Antibody variants against a DUF2783 domain-containing protein

The target is a DUF2783 domain-containing protein from Alphaproteobacteria.

Target sequence (residues named without a prefix): MTNLNTRLLQAHAAGDTKSISALYEEAADAATDDDAAGFFLTHAYVHALEAGLPSVEQLRDRLIKMGRDVPQG

Starting Fv (heavy chain H:, light chain L:, each numbered sequentially): VH: QVQLVQSGAEVKKPGSSVKVSCKASGGTFRYVMISWVRQAPGQGLEYLGEVLSISPITNYNKKFKGRVTITADKSTSTAYMELSSLRSEDTAVYYCARFDILDFNGLRELDYWGQGTMVTVSS VL: DVVMTQSPLSLPVTLGQPASISCRSSQSLLGFMDLNGLNWFQQRPGQSPRRLIYKASNRSSGVPDRFSGSGSGTDFTLKISRVEAEDVGVYYCMQGLHTPPTFGQGTKLEIK

Backbone model:
């Protein structure tokens, strides 16, 4: 939480959308339950999609695997 | 500015299903999460689930898993909530509400709400 | 689930006087970037909820400055500096940090 919090502040201050997406993915990985993980992963996905990052497909695949999205939605 | 307009009131029999719509206008429907919240008579507010506007990514309250299906259609800027196997305890006003993923820093803040849809389940 | 506890549940107030509503969460609401995931909503009779305050202390657009929010962590307060007739309704706190999001029981504000 603390280390991730500082890095999120820094990424937002720098306008570093790639880092923001990656940091929300870290938050999802660190989440204690599946619903929280899904919520944070959705944030990572949306930031990646807005920035046009190559990670979009990988993030969507994770959401599908969690049962929160469908192929070819 | 932003408006969420819901479908009209419904009277349903036990065991049937209801599908409520929520159409967004006056803003972007692009990166919003549409959440569904209900309020039974004389009771507080209860979250059912949510859907991302641009992709059918969903989250559900475990208490309703198996009975609730939430979808979105970005071409019409409309979200839907379907509740099946209705019981009298499901009598409530059902609200849609939203938040913009990019603006909300990992928090649900429900900045705009629909007008509500009364669903009455009676024999 | 995170339990949100409001007090008082009923709040009769003389017109023009201050009002204060307390909200306590069973878990800390301090989230990323030290932002508190605490919201306040107003539900006027016969209407849908309207967001008044987000992130514990930020007023939503169009909300009069007589409404203010404060607090951090687990203890939060909504204050109305001078109650007006239009303020009648039920006030809810909601936590948006933890999943599922959860609401307090509501505080019914009435003019006495």
């Amino acid at each position: 939480m603390t280390n991730l919090n500082t890095r999120l502040l820094q990424a937002h201050a720098a306008g570093d959308t790639k880092s923001i997406s990656a940091l929300y993915e870290e938050a999802a990985d660190a989440a204690t339950d599946d619903d929280a993980a899904g919520f944070f992963l959705t944030h990572a996905y949306v930031h990646a999609l807005e920035a046009g990052l190559p990670s979009v497909e990988q993030l969507r695949d994770r959401l599908i695997k969690m049962g929160r999205d469908v192929p070819q939605g | 500015q932003v408006q969420l307009v819901q479908s009209g009131a419904e009277v349903k029999k036990p065991g049937s299903s209801v599908k409520v719509s929520c159409k967004a206008s006056g803003g972007t429907f692009r990166y919003v999460m549409i959440s569904w919240v209900r309020q039974a008579p004389g009771q507080g507010l209860e979250y059912l689930g949510e859907v991302l506007s641009i992709s059918p990514i969903t989250n559900y309250n475990k208490k309703f898993k198996g009975r609730v299906t939430i979808t979105a259609d970005k071409s019409t800027s409309t979200a839907y909530m379907e509740l099946s196997s209705l019981r009298s305890e499901d009598t409530a006003v059902y609200y849609c509400a939203r938040f913009d993923i990019l603006d909300f820093n990992g928090l649900r803040e429900l900045d705009y709400w629909g007008q509500g849809t009364m669903v009455t389940v009676s024999s | 689930d995170v339990v949100m506890t409001q007090s008082p549940l009923s709040l009769p107030v003389t017109l023009g006087q201050p009002a204060s509503i307390s909200c306590r969460s069973s878990q800390s609401l301090l989230g990323f970037m030290d932002l508190n995931g605490l919201n306040w909503f107003q539900q006027r009779p016969g209407q849908s909820p309207r967001r008044l305050i987000y992130k514990a202390s930020n007023r939503s657009s169009g909300v009069p400055d007589r409404f203010s929010g404060s607090g951090s962590g687990t203890d939060f307060t909504l204050k109305i500096s001078r109650v007006e007739a239009e303020d009648v309704g039920v006030y809810y706190c909601m936590q948006g940090l933890h999943t599922p999001p959860t609401f307090g029981q509501g505080t019914k504000l009435e003019i006495k």

All structures and effects on binding are computed, and none is measured by experiment.

1. With L:F32L in the starting design, predicted binding improves. L:Phe32 lies against Leu4, Leu8, Tyr24, Ala27 and Phe40, and leucine keeps Leu8, Tyr24 and Phe40. A smaller, branched side chain may fit between these helical residues more easily than a rigid ring. This variant becomes the template, the design on which further swaps are made.

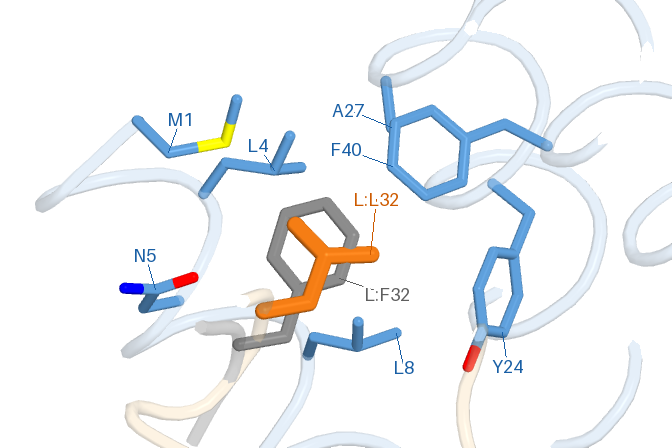
L:F32L near Leu8, Tyr24 and Phe40, with the old side chain gray, the new one orange and target residues blue. The close-ups each come from a single predicted structure, whose polar contacts are dashed; the discussion ignores those that don't recur across predictions.

2. Set against the template, H:Y31N/H:N59D is indistinguishable in predicted binding. H:Asn31 still touches Val46 and hydrogen bonds to Glu50, but lacks the tyrosine's packing against Leu49 and Glu50. H:Asp59 turns a hydrogen bond with Arg68 into a salt bridge while sitting near the like-charged Asp35, and H:Arg30 pairs with Glu50. Gains and losses may cancel, and the template stays.

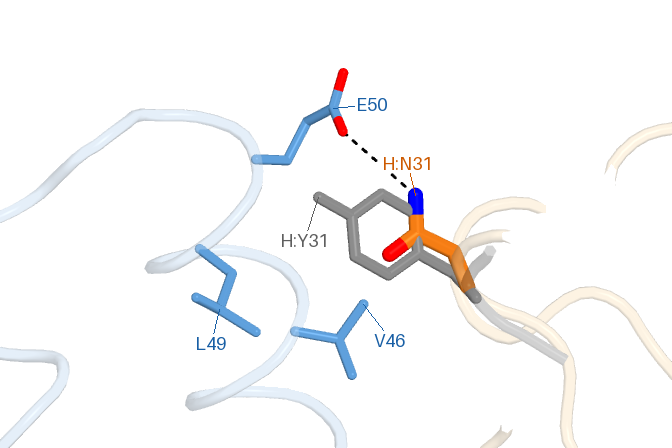
H:Y31N beside Val46, Leu49 and Glu50.

3. When L:L32S is introduced, the modelled complex is weaker. Leucine covers Leu8, Tyr24 and Phe40, whereas serine makes no lasting contact. It is probably too small and polar for this hydrophobic patch, and a new hydrogen bond from the H:Phe104 backbone to Tyr24 does not compensate.

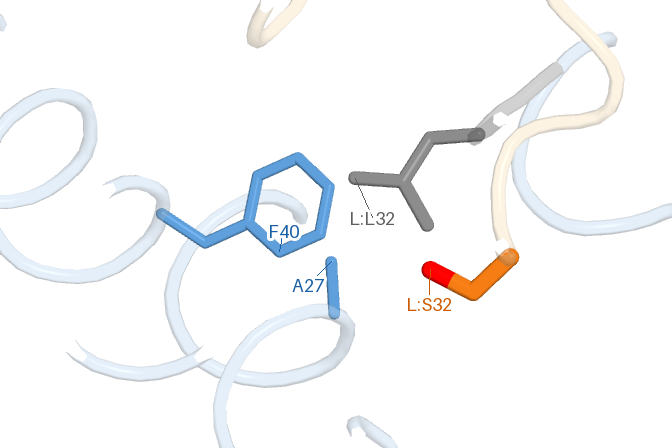
L:L32S near Ala27 and Phe40, with the old binder laid onto the new pose.

4. The pair H:Y31W/H:P56L is predicted to underperform the template. Tryptophan keeps the packing against Val46, Leu49 and Glu50 but drops the hydrogen bond to Glu50. H:Leu56 retains Val70 and loses the proline's contacts with Asp69 and Gln72, while H:Ser55 loses its bond to Asp69. Either swap could be responsible, and neither is kept.

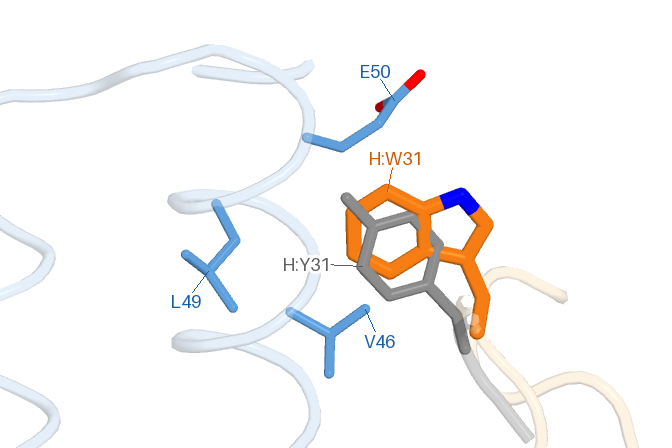
H:Y31W beside Val46, Leu49 and Glu50.

5. For predicted binding, H:P56R/H:I101L/L:T99F is beneficial. Of the proline's partners, H:Arg56 keeps only Val70. H:Leu101 meets Thr42, His43 and Val46 as isoleucine does, and L:Phe99 takes over threonine's contact with Asp35. Elsewhere H:Met33 reaches Phe39, H:Asn59 moves its hydrogen bond from Arg68 to Asp35, and the H:Ser55–Asp69 and H:Lys62–Asp35 links break. These contacts do not single out a cause. All three swaps enter the template.

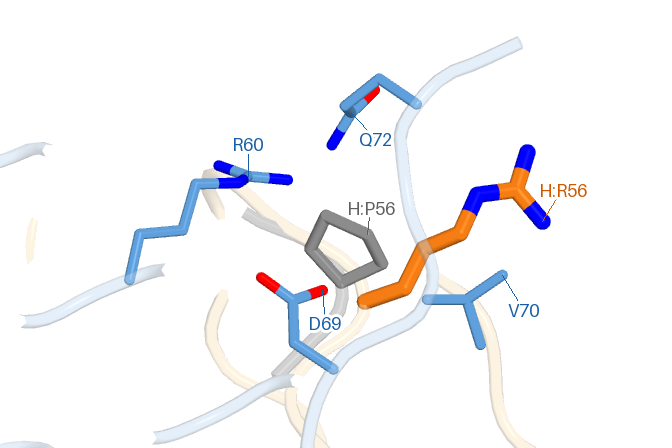
H:P56R near Arg60, Asp69, Val70 and Gln72.

6. With H:G106W added, predicted binding holds steady. Glycine only grazes Tyr24, Phe39, Phe40 and His43, while tryptophan rests against Tyr24, Phe40 and His43. There seems to be room for a ring among these aromatics, but filling it brings no net gain, so glycine stays.

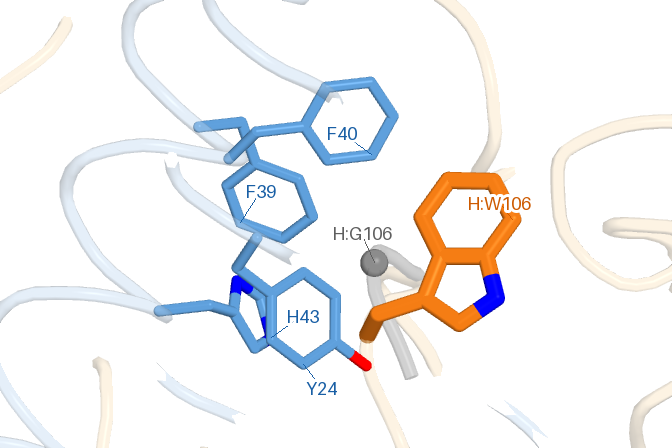
H:G106W among Tyr24, Phe39, Phe40 and His43.

7. The H:R56Y variant cannot be told from the template in computed binding. Tyrosine touches Val70 as arginine does and adds a backbone-to-backbone hydrogen bond with it. This target loop appears to have little preference between the two large side chains, and the swap is not kept.

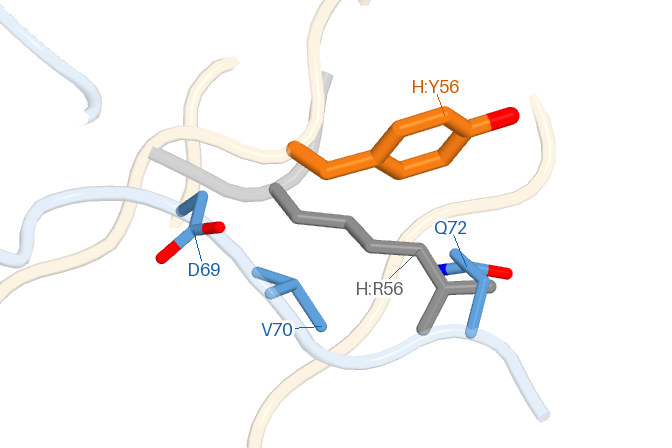
H:R56Y beside Asp69, Val70 and Gln72.

8. Introducing H:L101I/H:F104L/L:M33N gives a weaker predicted complex. H:Ile101 keeps the same partners, and H:Leu104 makes a backbone hydrogen bond to Tyr24, which phenylalanine only brushes. L:Asn33 keeps the backbone bond to Asn5 and both touches and bonds to Leu9, but loses methionine's packing against Leu8 and His12. That loss is a plausible cause, though it is not isolated.

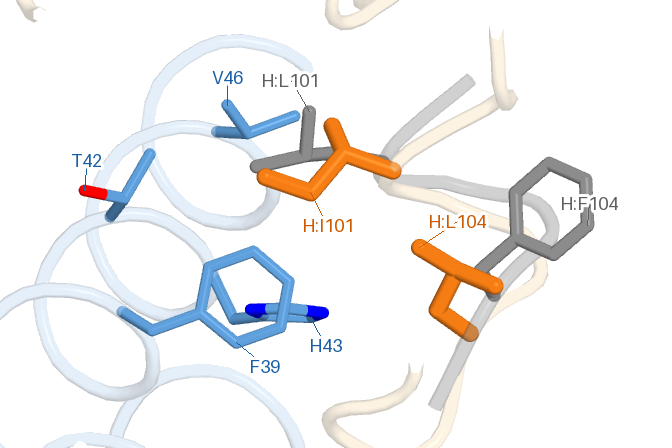
H:L101I/H:F104L with Phe39, Thr42, His43 and Val46.

9. The pair H:R56P/H:F104S outperforms the template in predicted binding. The restored proline adds Asp69 to the Val70 contact, and H:Ser55 regains its hydrogen bond to Asp69. H:Ser104 hydrogen bonds to His43 in place of a ring that scarcely reaches the target. Proline may steady CDR-H2, and serine may offer a better polar match, but their contributions cannot be separated. Both are carried forward.

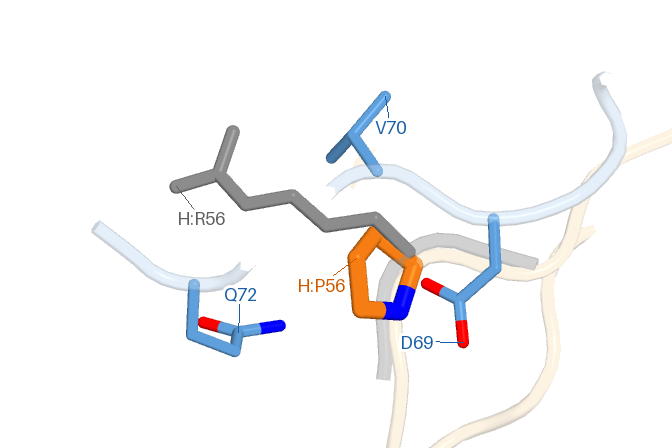
H:R56P beside Asp69, Val70 and Gln72.

10. For computed binding, H:I57D is inconsequential. Isoleucine contacts Thr42, Tyr45, Leu63, Arg68 and Asp69. Aspartate keeps only Thr42 and Arg68, adding a hydrogen bond to the first and a salt bridge to the second. The polar bonds seem to repay the lost packing, and the template keeps isoleucine.

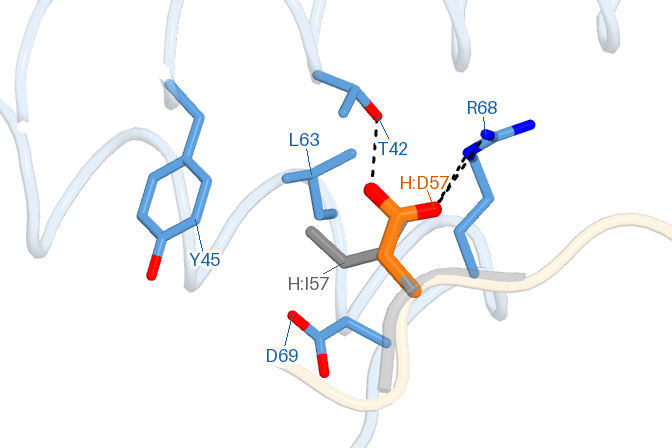
H:I57D among Thr42, Tyr45, Leu63, Arg68 and Asp69.

11. When H:S55T/H:N59Y/H:L102I is introduced, expected binding holds level. H:Thr55 keeps the bond to Asp69, loses the one to Arg60 and touches Tyr45. H:Tyr59 trades the Asp35 bond for bonds to Thr42 and the backbone of Gly38 and Phe39, with added packing nearby. H:Ile102 retains Val46, His47 and Glu50. The richer contacts do not explain the flat result, and the template stands.

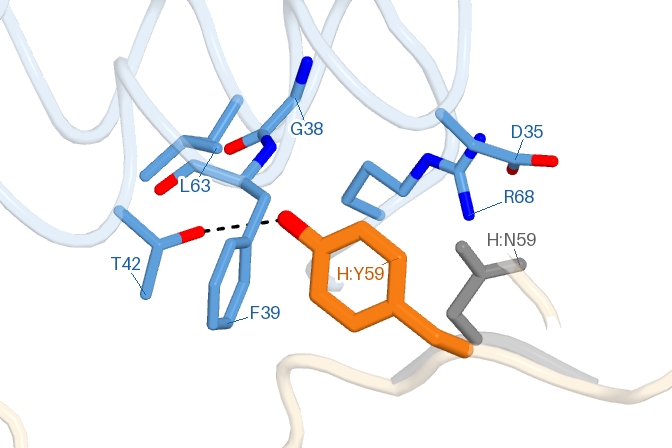
H:N59Y near Asp35, Gly38, Phe39, Thr42 and Arg68.

12. Compared with the template, H:L52W/L:D34H is inferior in predicted binding. Tryptophan adds Leu49 to leucine's contacts with Tyr45 and Val46, while L:His34, like aspartate, only skims Asn5. H:Tyr31 gains a bond to Glu50, but H:Ile57 leaves Tyr45, and the H:Thr58–Arg68 and H:Asn59–Asp35 bonds break. The bulky ring may displace the rest of CDR-H2, although the light-chain swap could also contribute.

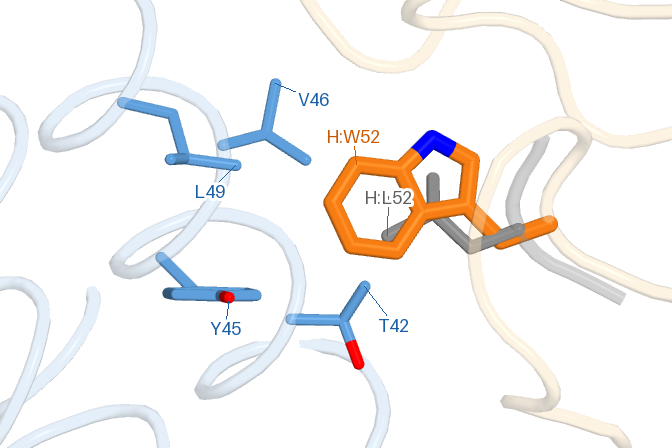
H:L52W near Thr42, Tyr45, Val46 and Leu49.

13. With H:I54T/H:I57L/H:R108L, the modelled complex is far weaker. H:Thr54 remains at the fringe of Leu49, and H:Leu57 keeps isoleucine's partners except Arg68. H:Leu108 still touches Phe39, but H:Met33 no longer does. Removing a positive charge beside that aromatic ring may matter, yet the modest contact changes do not account for so large a drop.

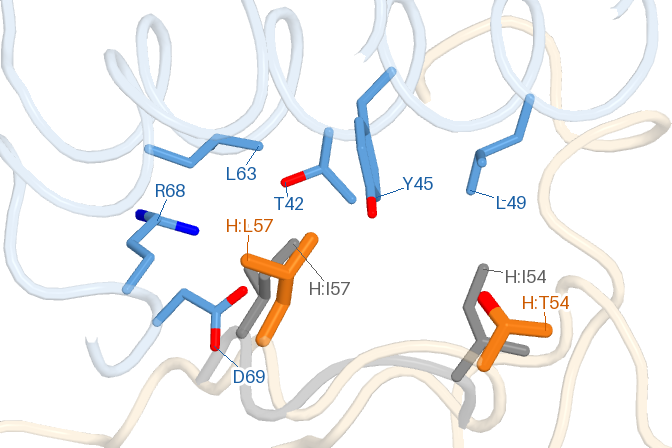
H:I54T/H:I57L with Thr42, Tyr45, Leu49, Leu63 and Arg68.

14. The pair H:L102D/H:G106Y falls short of the template in predicted binding. H:Asp102 gives up leucine's packing against Val46, His47 and Glu50 and puts a negative charge near Glu50. H:Tyr106 lies against Tyr24, Phe40 and His43, but the bonds to His43 from the glycine backbone and H:Ser104 vanish, and L:Leu32 loses Tyr24 and Ala27. Since an earlier template tolerates H:Trp106, the aspartate is the likelier cause, though tyrosine may crowd its neighbours.

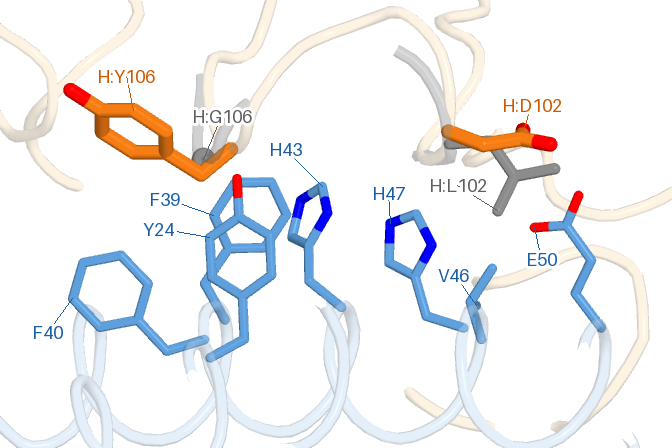
H:L102D/H:G106Y with Tyr24, Phe40, His43, Val46, His47 and Glu50.

15. For predicted binding, L:L32F/L:M33F is harmful. L:Phe32 gains Leu4 but leaves Leu8 and Tyr24. L:Phe33 contacts those two, while losing methionine's Leu9 and His12 contacts and the backbone bond to Asn5. Adjacent rings probably fit this patch poorly, in keeping with the preference for leucine in variant 1.

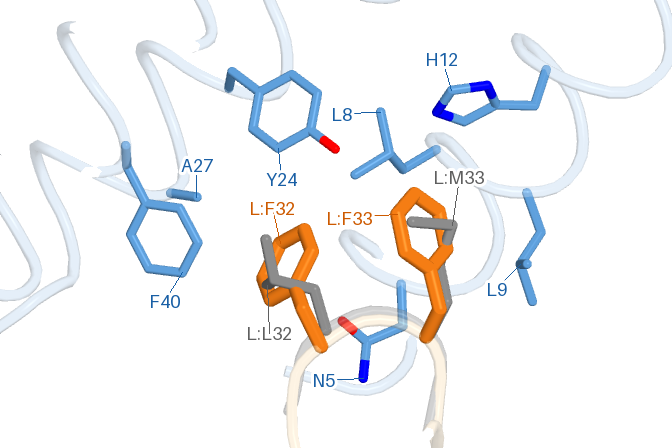
L:L32F/L:M33F with Asn5, Leu8, Leu9, His12, Tyr24 and Phe40.

16. With H:I57L alone, predicted binding is about the same. Leucine keeps Tyr45 and Leu63 but loses Thr42, Arg68 and Asp69, and the H:Ser55–Asp69 bond breaks. The swap is not kept. Its tolerance suggests that the large loss in variant 13 comes from H:I54T, H:R108L or the swaps in combination.

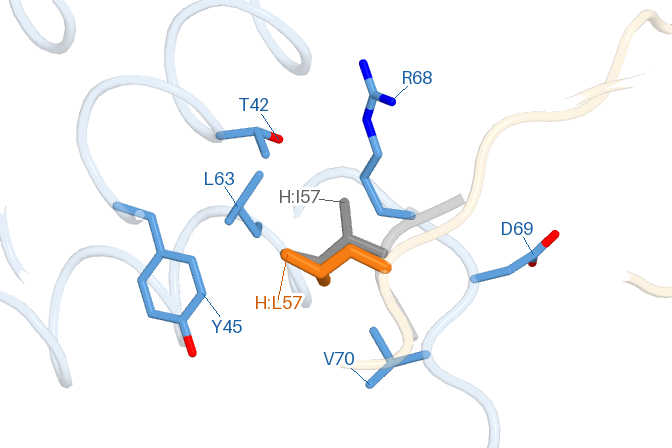
H:I57L among Thr42, Tyr45, Leu63, Arg68 and Asp69.

The best design overall is variant 9, which differs from the start by H:I101L/H:F104S/L:F32L/L:T99F. It is predicted to bind far better than the start, with a confidently modelled interface.

Final sequence: VH: QVQLVQSGAEVKKPGSSVKVSCKASGGTFRYVMISWVRQAPGQGLEYLGEVLSISPITNYNKKFKGRVTITADKSTSTAYMELSSLRSEDTAVYYCARFDLLDSNGLRELDYWGQGTMVTVSS VL: DVVMTQSPLSLPVTLGQPASISCRSSQSLLGLMDLNGLNWFQQRPGQSPRRLIYKASNRSSGVPDRFSGSGSGTDFTLKISRVEAEDVGVYYCMQGLHFPPTFGQGTKLEIK

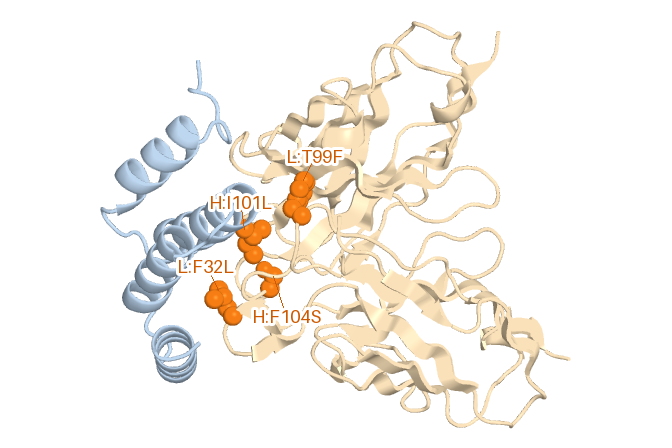
The final complex, with the target pale blue, the binder pale orange and side chains that differ from the start as orange spheres.

The predictions favor medium-sized hydrophobic side chains against the target's helices. The clearest case is L:Leu32 on Leu8, Tyr24, Ala27 and Phe40, where both phenylalanine and serine rank lower as single swaps. Combined swaps give less direct support to L:Met33 along Leu8, Leu9 and His12, H:Leu52 on Tyr45 and Val46, and H:Leu102 on Val46, His47 and Glu50. H:Tyr31 and H:Leu101 complete the cover around Val46, while H:Met33, H:Phe99 and H:Arg108 surround Phe39.

The favored design uses small residues for its polar contacts: H:Ser104 and the H:Gly106 backbone bond to His43, and H:Ser55, next to H:Pro56, bonds to Arg60 and Asp69. Position H:57 accepts either aliphatic packing or an aspartate paired with Arg68.

The predictions argue against a small polar residue at L:32 and, less certainly, against shortening L:Met33 to asparagine, paired rings at L:32 and L:33, tryptophan at H:52 and an acid at H:102 beside Glu50. The set containing H:I54T and H:R108L fares worst. No variant with a ring added at H:59 or H:106 improves predicted binding, so more contact alone is a poor guide on this target.